Nanobody variants against a Priestia MerR family regulator

The target is a MerR family transcriptional regulator from Priestia.

Target sequence: MENVLTIKEVANITGVSVHTLRYYEKIGLLSHIKRDENGYRQYCEGDLSWIAFLLRLRKTGMPMIQMKQFSDLRSQGNSTASSRRKLLEEHHSNVQEEIKELEGNLQEIQKKIAYYKELEKQ

Starting nanobody, numbered sequentially along the chain: QLQLVESGGGLVQAGGSMRLSCAASGSISLDIMGWHRQAPGKQRELVAAIFEENTYYDDSVKGRFTISRDNTKNTVYLQMNSLKVEDTAVYYCARLSSSRVDGPFYWGQGTQVTVSS

The predicted pose of the binder on its target:
């Protein structure tokens, strides 16, 4: 049981522009988007789920090249599950490294805040 | 597994108001959440959706229904105003995005909304 959505509706739901959605399809990040009898795109709930996941990968800094690799592997079906897991493990490691770097930067900011609080007493 | 439990449905007179709630068993702050409805003999249709600061409404409910959420309570709401008899349906809360790359999205059990004339 599926509701279908137009490209404009998907853009409104996801916050991704119509232009970007068309670009994602052109470069293979979105594949197998159905068309109605008039040629207009029909997005299903599964497409929304996939778009939300892609946005999560982008938000956590996955390079476009890796996103494309993931998407290509996904289109090949369950046989690539191990390869897809390994790509996500690599990304997870990269994100963990960025978190550690941000925590260090935050500590330096905290030191600066303490410095200015002391200046305010003078 | 994420569980979604709808509440707040019932009987209401045309022109009235009702608020539906959907309690999630886990975090929904990064998900696309939505409300669907299914009237007798009809296909289930998306009524409203929320993702971050973006909201979507079907034309049939725009201006009358408001979707919102409270991420600290992992709860999604649907405020339904100026209800019409044609709004009578079972309303389903859904997570429209998956926490798994290829996993299914989740549905609640549904709550009946009946609008009497």
């Amino acid at each position: 049981m599926e509701n279908v959505l137009t490209i404009k509706e998907v853009a409104n739901i996801t916050g991704v522009s119509v232009h970007t959605l068309r670009y994602y399809e052109k470069i293979g990040l979105l594949s197998h988007i159905k068309r109605d009898e008039n040629g207009y795109r029909q997005y299903c709930e599964g497409d929304l789920s996939w778009i939300a996941f892609l946005l999560r990968l982008r938000k956590t800094g996955m390079p476009m090249i890796q996103m494309k690799q993931f998407s290509d592997l996904r289109s090949q079906g369950n046989s690539t599950a191990s390869s897809r897991r390994k790509l996500l493990e690599e990304h997870h490691s990269n994100v963990q490294e960025e978190i550690k770097e941000l925590e260090g930067n935050l500590q330096e900011i905290q030191k600066k805040i303490a410095y200015y609080k002391e200046l305010e007493k003078q | 597994q994420l569980q979604l439990v709808e509440s707040g449905g019932g009987l209401v007179q045309a022109g009235g108001s009702m608020r539906l709630s959907c309690a999630a068993s886990g975090s929904i702050s990064l998900d696309i959440m939505g409300w669907h409805r299914q009237a007798p003999g009809k296909q289930r249709e998306l009524v409203a959706a929320i993702f971050e600061e973006n909201t979507y409404y079907d034309d049939s409910v725009k201006g009358r229904f408001t979707i919102s959420r409270d991420n600290t309570k992992n709860t999604v709401y649907l405020q339904m105003n100026s209800l019409k008899v044609e709004d009578t349906a079972v309303y389903y809360c859904a997570r429209l995005s998956s926490s798994r790359v290829d996993g299914p999205f989740y549905w609640g059990q549904g709550t009946q909304v009946t609008v009497s004339s």

Every structure and outcome here is a computed prediction, and none has been measured in the lab.

The first variant is S97I+D102Q, in the binder's CDR3. The starting design has no reliable placement on the target, so neither original residue has assignable contacts. The variant is predicted to bind worse. Its placement is also uncertain, leaving the result unexplained.

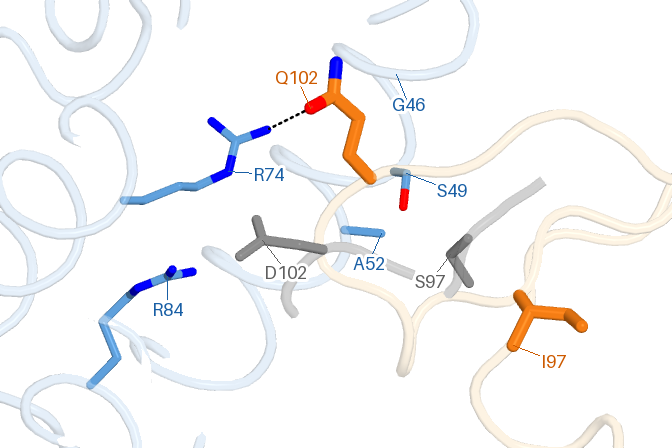
S97I+D102Q, with old side chains in gray, new ones in orange and target Gly46, Ser49, Ala52, Arg74 and Arg84 in blue. Here and below, any dashes link polar atoms that lie close in one sampled model; only those that persist from model to model count as bonds in the text.

Y56F removes the hydroxyl from a CDR2 tyrosine whose partners are unknown. It is predicted to be tolerated, with no clear gain. The binding mode remains unresolved, and Tyr56 stays.

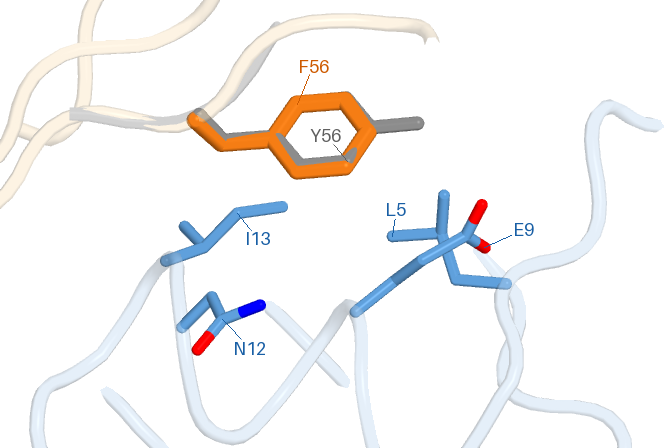
Y56F with target Leu5, Glu9, Asn12 and Ile13.

N54Y+L96D+S98I adds an aromatic ring to CDR2 and both a charge and a branched side chain to CDR3, again at positions without established contacts. The calculation disfavors it. No dependable pose emerges to show why.

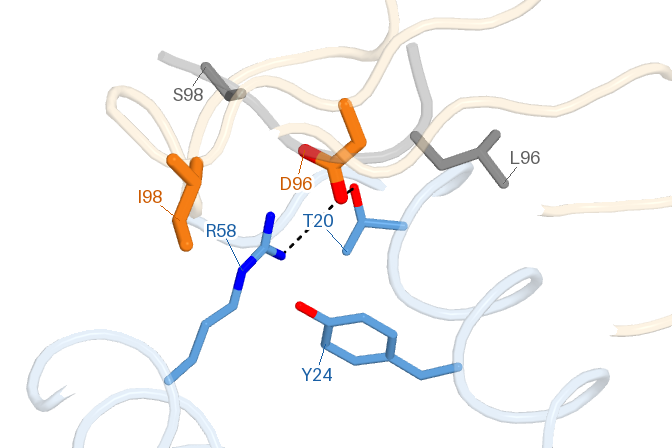
L96D+S98I with target Thr20, Tyr24 and Arg58, the old binder overlaid on the new pose.

D31R reverses the charge of a CDR1 aspartate with no assigned partner. The variant is predicted to bind worse. Its position is too uncertain to blame any particular charge on the target.

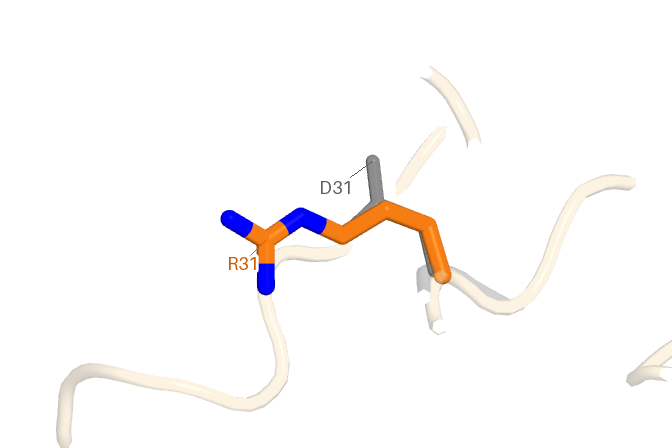
D31R, with the old binder overlaid on the new pose and no target residue near enough to draw.

S98N+D102Q places amides at two CDR3 positions whose contacts are likewise undefined. The pair is disfavored by the calculation. There is still no trustworthy interface to interpret, and the starting sequence remains the best design so far.

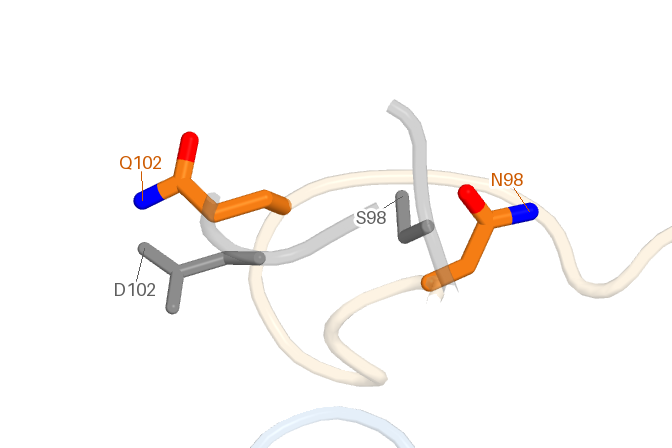
S98N+D102Q, with the old binder overlaid on the new pose and no target residue in drawing range.

F105W enlarges a CDR3 aromatic residue that has no known partner. The variant is predicted to bind far better and becomes the best design so far. The nanobody now has a defined pose, in which Trp105 rests against target Glu45 and forms a backbone hydrogen bond with it. The broader indole ring may help settle the loop against this helix.

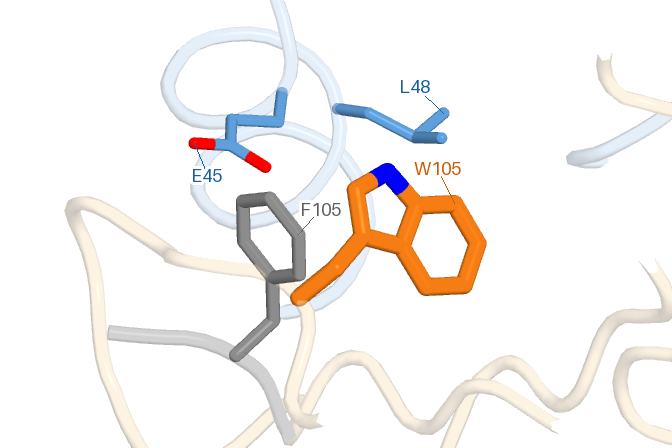
F105W with target Glu45 and Leu48, the old binder overlaid on the new pose.

S98T+R100D+W105F alters CDR3, where Ser98 touches target Ala52, Arg100 has a backbone hydrogen bond to target Ser49, and Trp105 engages target Glu45. The modelled interface deteriorates. Thr98 has no stable contact, Asp100 only grazes target Ser49, and Phe105 keeps the packing without the hydrogen bond. Binder Glu52 also loses its salt bridge to target Arg56. Removing the tryptophan probably contributes, though the mutations are not separated here.

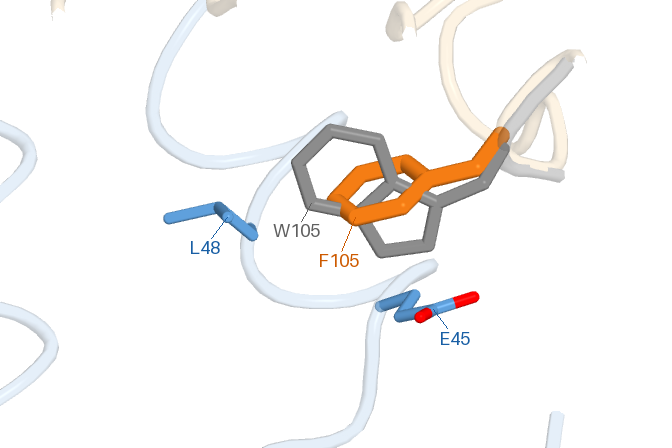
W105F with target Glu45 and Leu48.

D102G removes a CDR3 carboxylate that forms a salt bridge with target Arg74. It is predicted to be tolerated but brings no advantage and is not kept. Gly102 makes a backbone hydrogen bond to target Ser49 and binder Val101 gains packing against target Arg74, while framework contacts with target Met1 and Asn3 disappear. The gains and losses may roughly cancel.

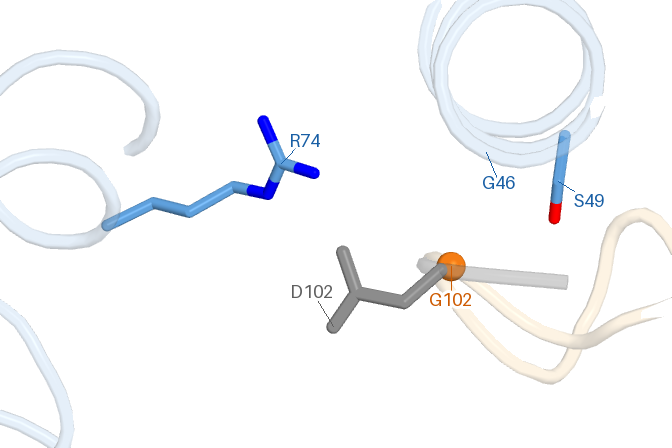
D102G with target Gly46, Ser49 and Arg74.

Y56L+V101P+P104K spans CDR2 and CDR3. Tyr56 hydrogen-bonds to target Glu9 and lies against it, Asn12 and Ile13. Binder Val101 touches target Trp50 and Phe53, with a backbone hydrogen bond to Arg74, and binder Pro104 scarcely reaches target Glu45. The modelled interface improves greatly, and all three mutations are carried forward.

Leu56 now packs against target Leu5, Glu9 and Ile13, and Lys104 against target Glu45. Pro101 keeps the aromatic contacts and shares a main-chain hydrogen bond with target Trp50. Binder Ala49, Phe51 and Asn54 gather around target Ile13 as binder Ile32 leaves it, and binder Glu52 parts from target Arg56. Closer nonpolar packing and a stiffer CDR3 are plausible reasons, but no single mutation can be credited.

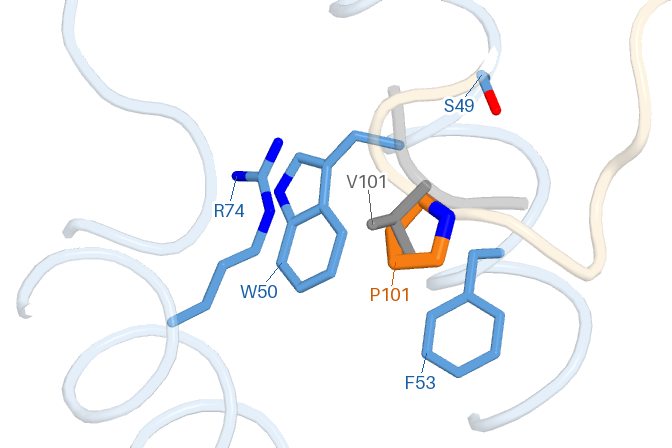
V101P with target Ser49, Trp50, Phe53 and Arg74.

E52D+S97T shortens the CDR2 acid now paired with target Lys59 and adds a methyl group to a CDR3 serine that has a backbone hydrogen bond to target Ser49. The pair is predicted to be advantageous and joins the best design so far. Asp52 forms a salt bridge with target Arg56, and Thr97 preserves the backbone bond. Binder Phe51 and Ile32 gain packing against target Arg56 and Ala52 respectively, although binder Leu96 leaves target Glu45 and binder Ser98 loses a hydrogen bond to target Arg56. The shorter acid may suit the arginine in this pose, but the threonine could also contribute.

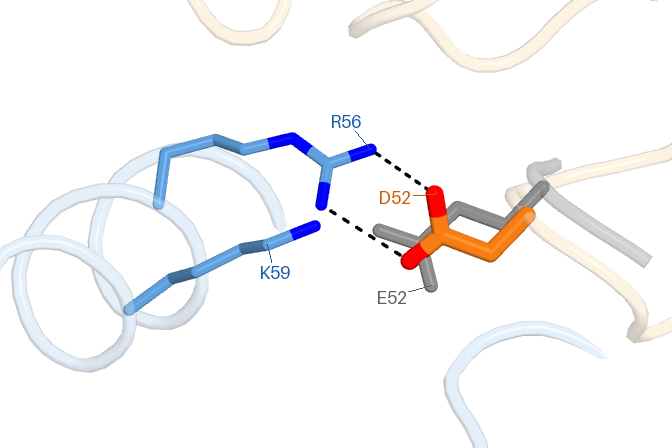
E52D with target Arg56 and Lys59.

D31Y puts an aromatic ring in CDR1, where Asp31 only brushes target Arg56. The variant is predicted to bind far worse. Tyr31 makes equally little contact, while binder Phe51 and Asp52 both disengage from target Arg56, and binder Pro101 leaves target Phe53. The harm appears indirect, perhaps because added bulk or lost negative charge disturbs the arginine's surroundings.

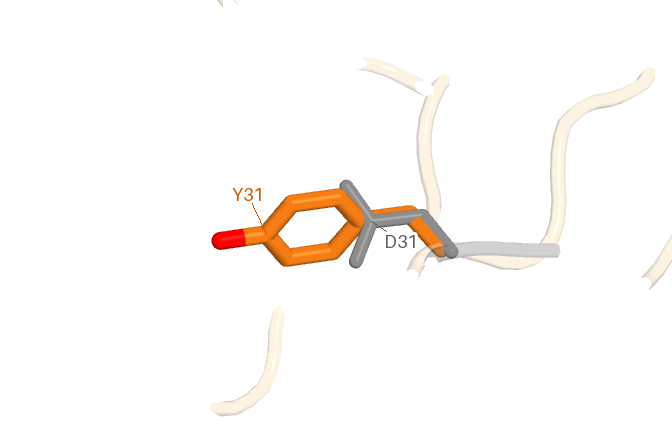
D31Y, with no target residue close enough to draw.

S29E+P101Y+D102E changes CDR1 and CDR3. Ser29 and Asp102 lightly touch target Arg56 and Ser49 respectively, and binder Pro101 sits against target Trp50, Phe53 and Arg74. The calculation disfavors the variant. None of the new residues holds a steady contact, and binder Arg100 loses its backbone bond to target Ser49. Tyrosine may fit poorly where the compact proline sat, though the glutamates may share the blame.

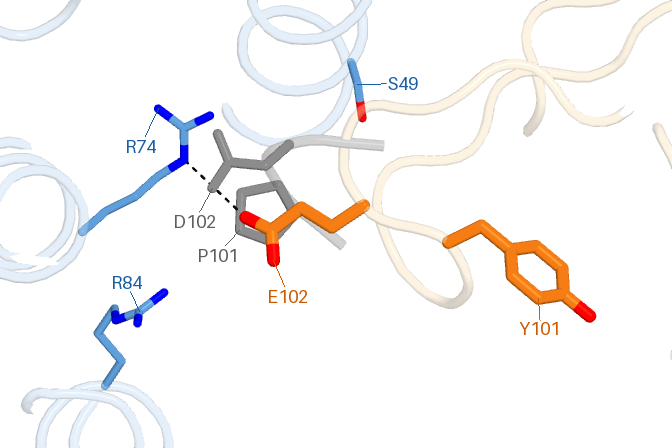
P101Y+D102E with target Ser49, Arg74 and Arg84, the old binder overlaid on the new pose.

D52W replaces the CDR2 aspartate paired with target Arg56. The mutation is predicted to be damaging. Trp52 lies against target Leu55 and Lys59, but the salt bridge is gone, and target Arg56 also loses its backbone hydrogen bond with binder Leu30 and its packing with binder Phe51. The new nonpolar contact apparently cannot replace this network.

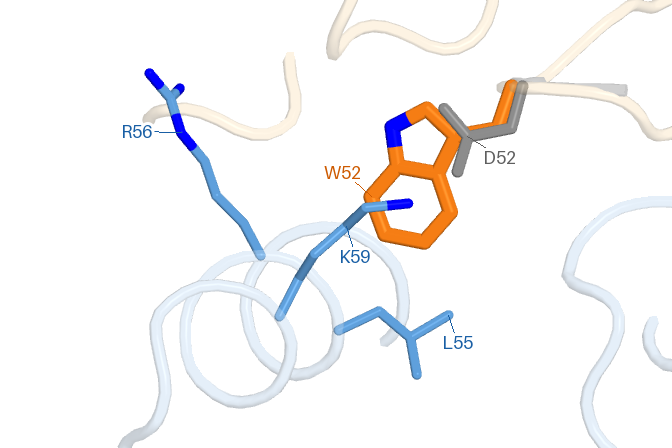
D52W with target Leu55, Arg56 and Lys59.

A49Y+L56V+S98Y resizes three packing residues. In CDR2, Ala49 and Leu56 both touch target Ile13, the leucine also reaching target Leu5 and Glu9, while Ser98 in CDR3 meets target Ala52. The modelled interface deteriorates sharply. Tyr49 still touches target Ile13, Val56 contacts only target Asn12 and Ile13, and Tyr98 moves onto target Phe53. Binder Pro101 loses target Trp50 and Phe53. The tyrosines may crowd out existing contacts while valine offers less reach.

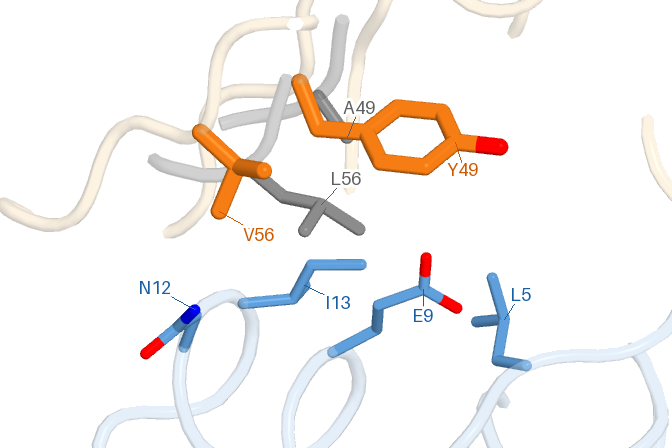
A49Y+L56V with target Leu5, Glu9, Asn12 and Ile13.

L30Y+N54L+T97H changes all three CDRs. Leu30 has packing and a backbone hydrogen bond with target Arg56, Asn54 touches target Ile13, and Thr97 has its backbone bond to target Ser49. The variant is strongly disfavored by the calculation. The new residues keep those contacts, and Leu54 adds target Thr14, so the local contacts do not explain the result. The cost may lie elsewhere, as binder Phe51 and Asp52 release target Arg56 and binder Ile32 leaves target Ala52.

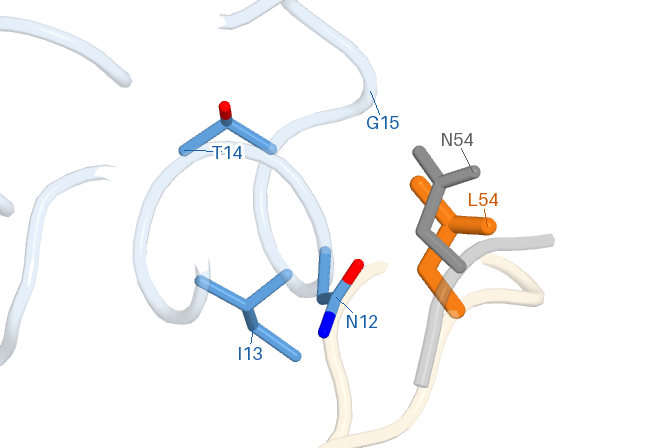
N54L with target Asn12, Ile13, Thr14 and Gly15.

D52Q+P101L neutralizes the CDR2 partner of target Arg56 and replaces the CDR3 proline lying against target Trp50, Phe53 and Arg74. The variant is predicted to bind worse. Gln52 merely skims target Lys59, and Leu101 retains only target Phe53. Binder Ser98 gains contacts with target Phe53 and Arg56, but these seem insufficient to offset the lost salt bridge and proline packing.

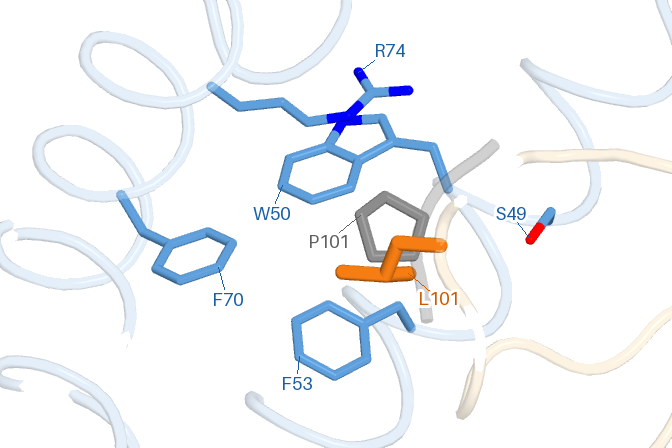
P101L with target Ser49, Trp50, Phe53, Phe70 and Arg74.

The best design overall carries E52D+Y56L+S97T+V101P+P104K+F105W. It has a confidently modelled interface and is predicted to bind far better than the starting nanobody.

Final sequence: QLQLVESGGGLVQAGGSMRLSCAASGSISLDIMGWHRQAPGKQRELVAAIFDENTLYDDSVKGRFTISRDNTKNTVYLQMNSLKVEDTAVYYCARLTSSRPDGKWYWGQGTQVTVSS

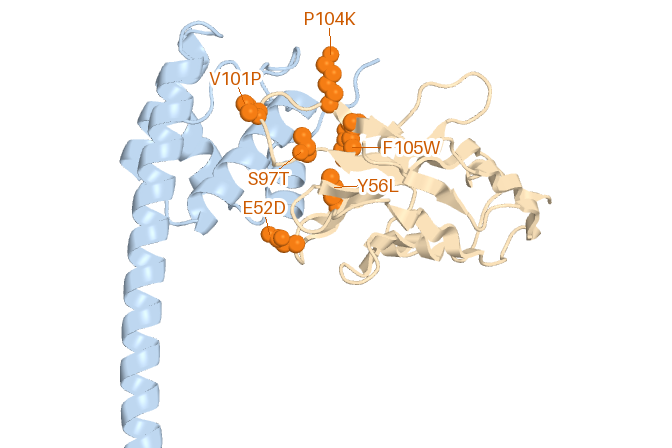
The final complex, with the target in pale blue, the binder in pale orange and side chains that differ from the start as orange spheres.

Against this target, the predictions favor a CDR3 that follows the helix running through target Glu45, Ser49 and Phe53. Tryptophan at binder position 105 is the only individually demonstrated gain. The favored loop also has Lys104 against target Glu45, a compact Pro101 against target Trp50, Phe53 and Arg74, and backbone hydrogen bonds from binder Thr97, Arg100 and Gly103 to target Ser49.

In the other loops, the predictions favor a short acid at binder position 52 paired with target Arg56, supported by binder Leu30 and Phe51. They also favor enclosing target Ile13 with the binder's small Ala49, aromatic Phe51, polar Asn54 and aliphatic Leu56. They argue against tyrosine at binder position 31 and against removing the charge at 52. Larger residues at 49, 98 and 101 also fare poorly, though only in combined mutations. New contacts are generally not predicted to pay when they come at the expense of the network around target Arg56 or the packing on target Trp50 and Phe53.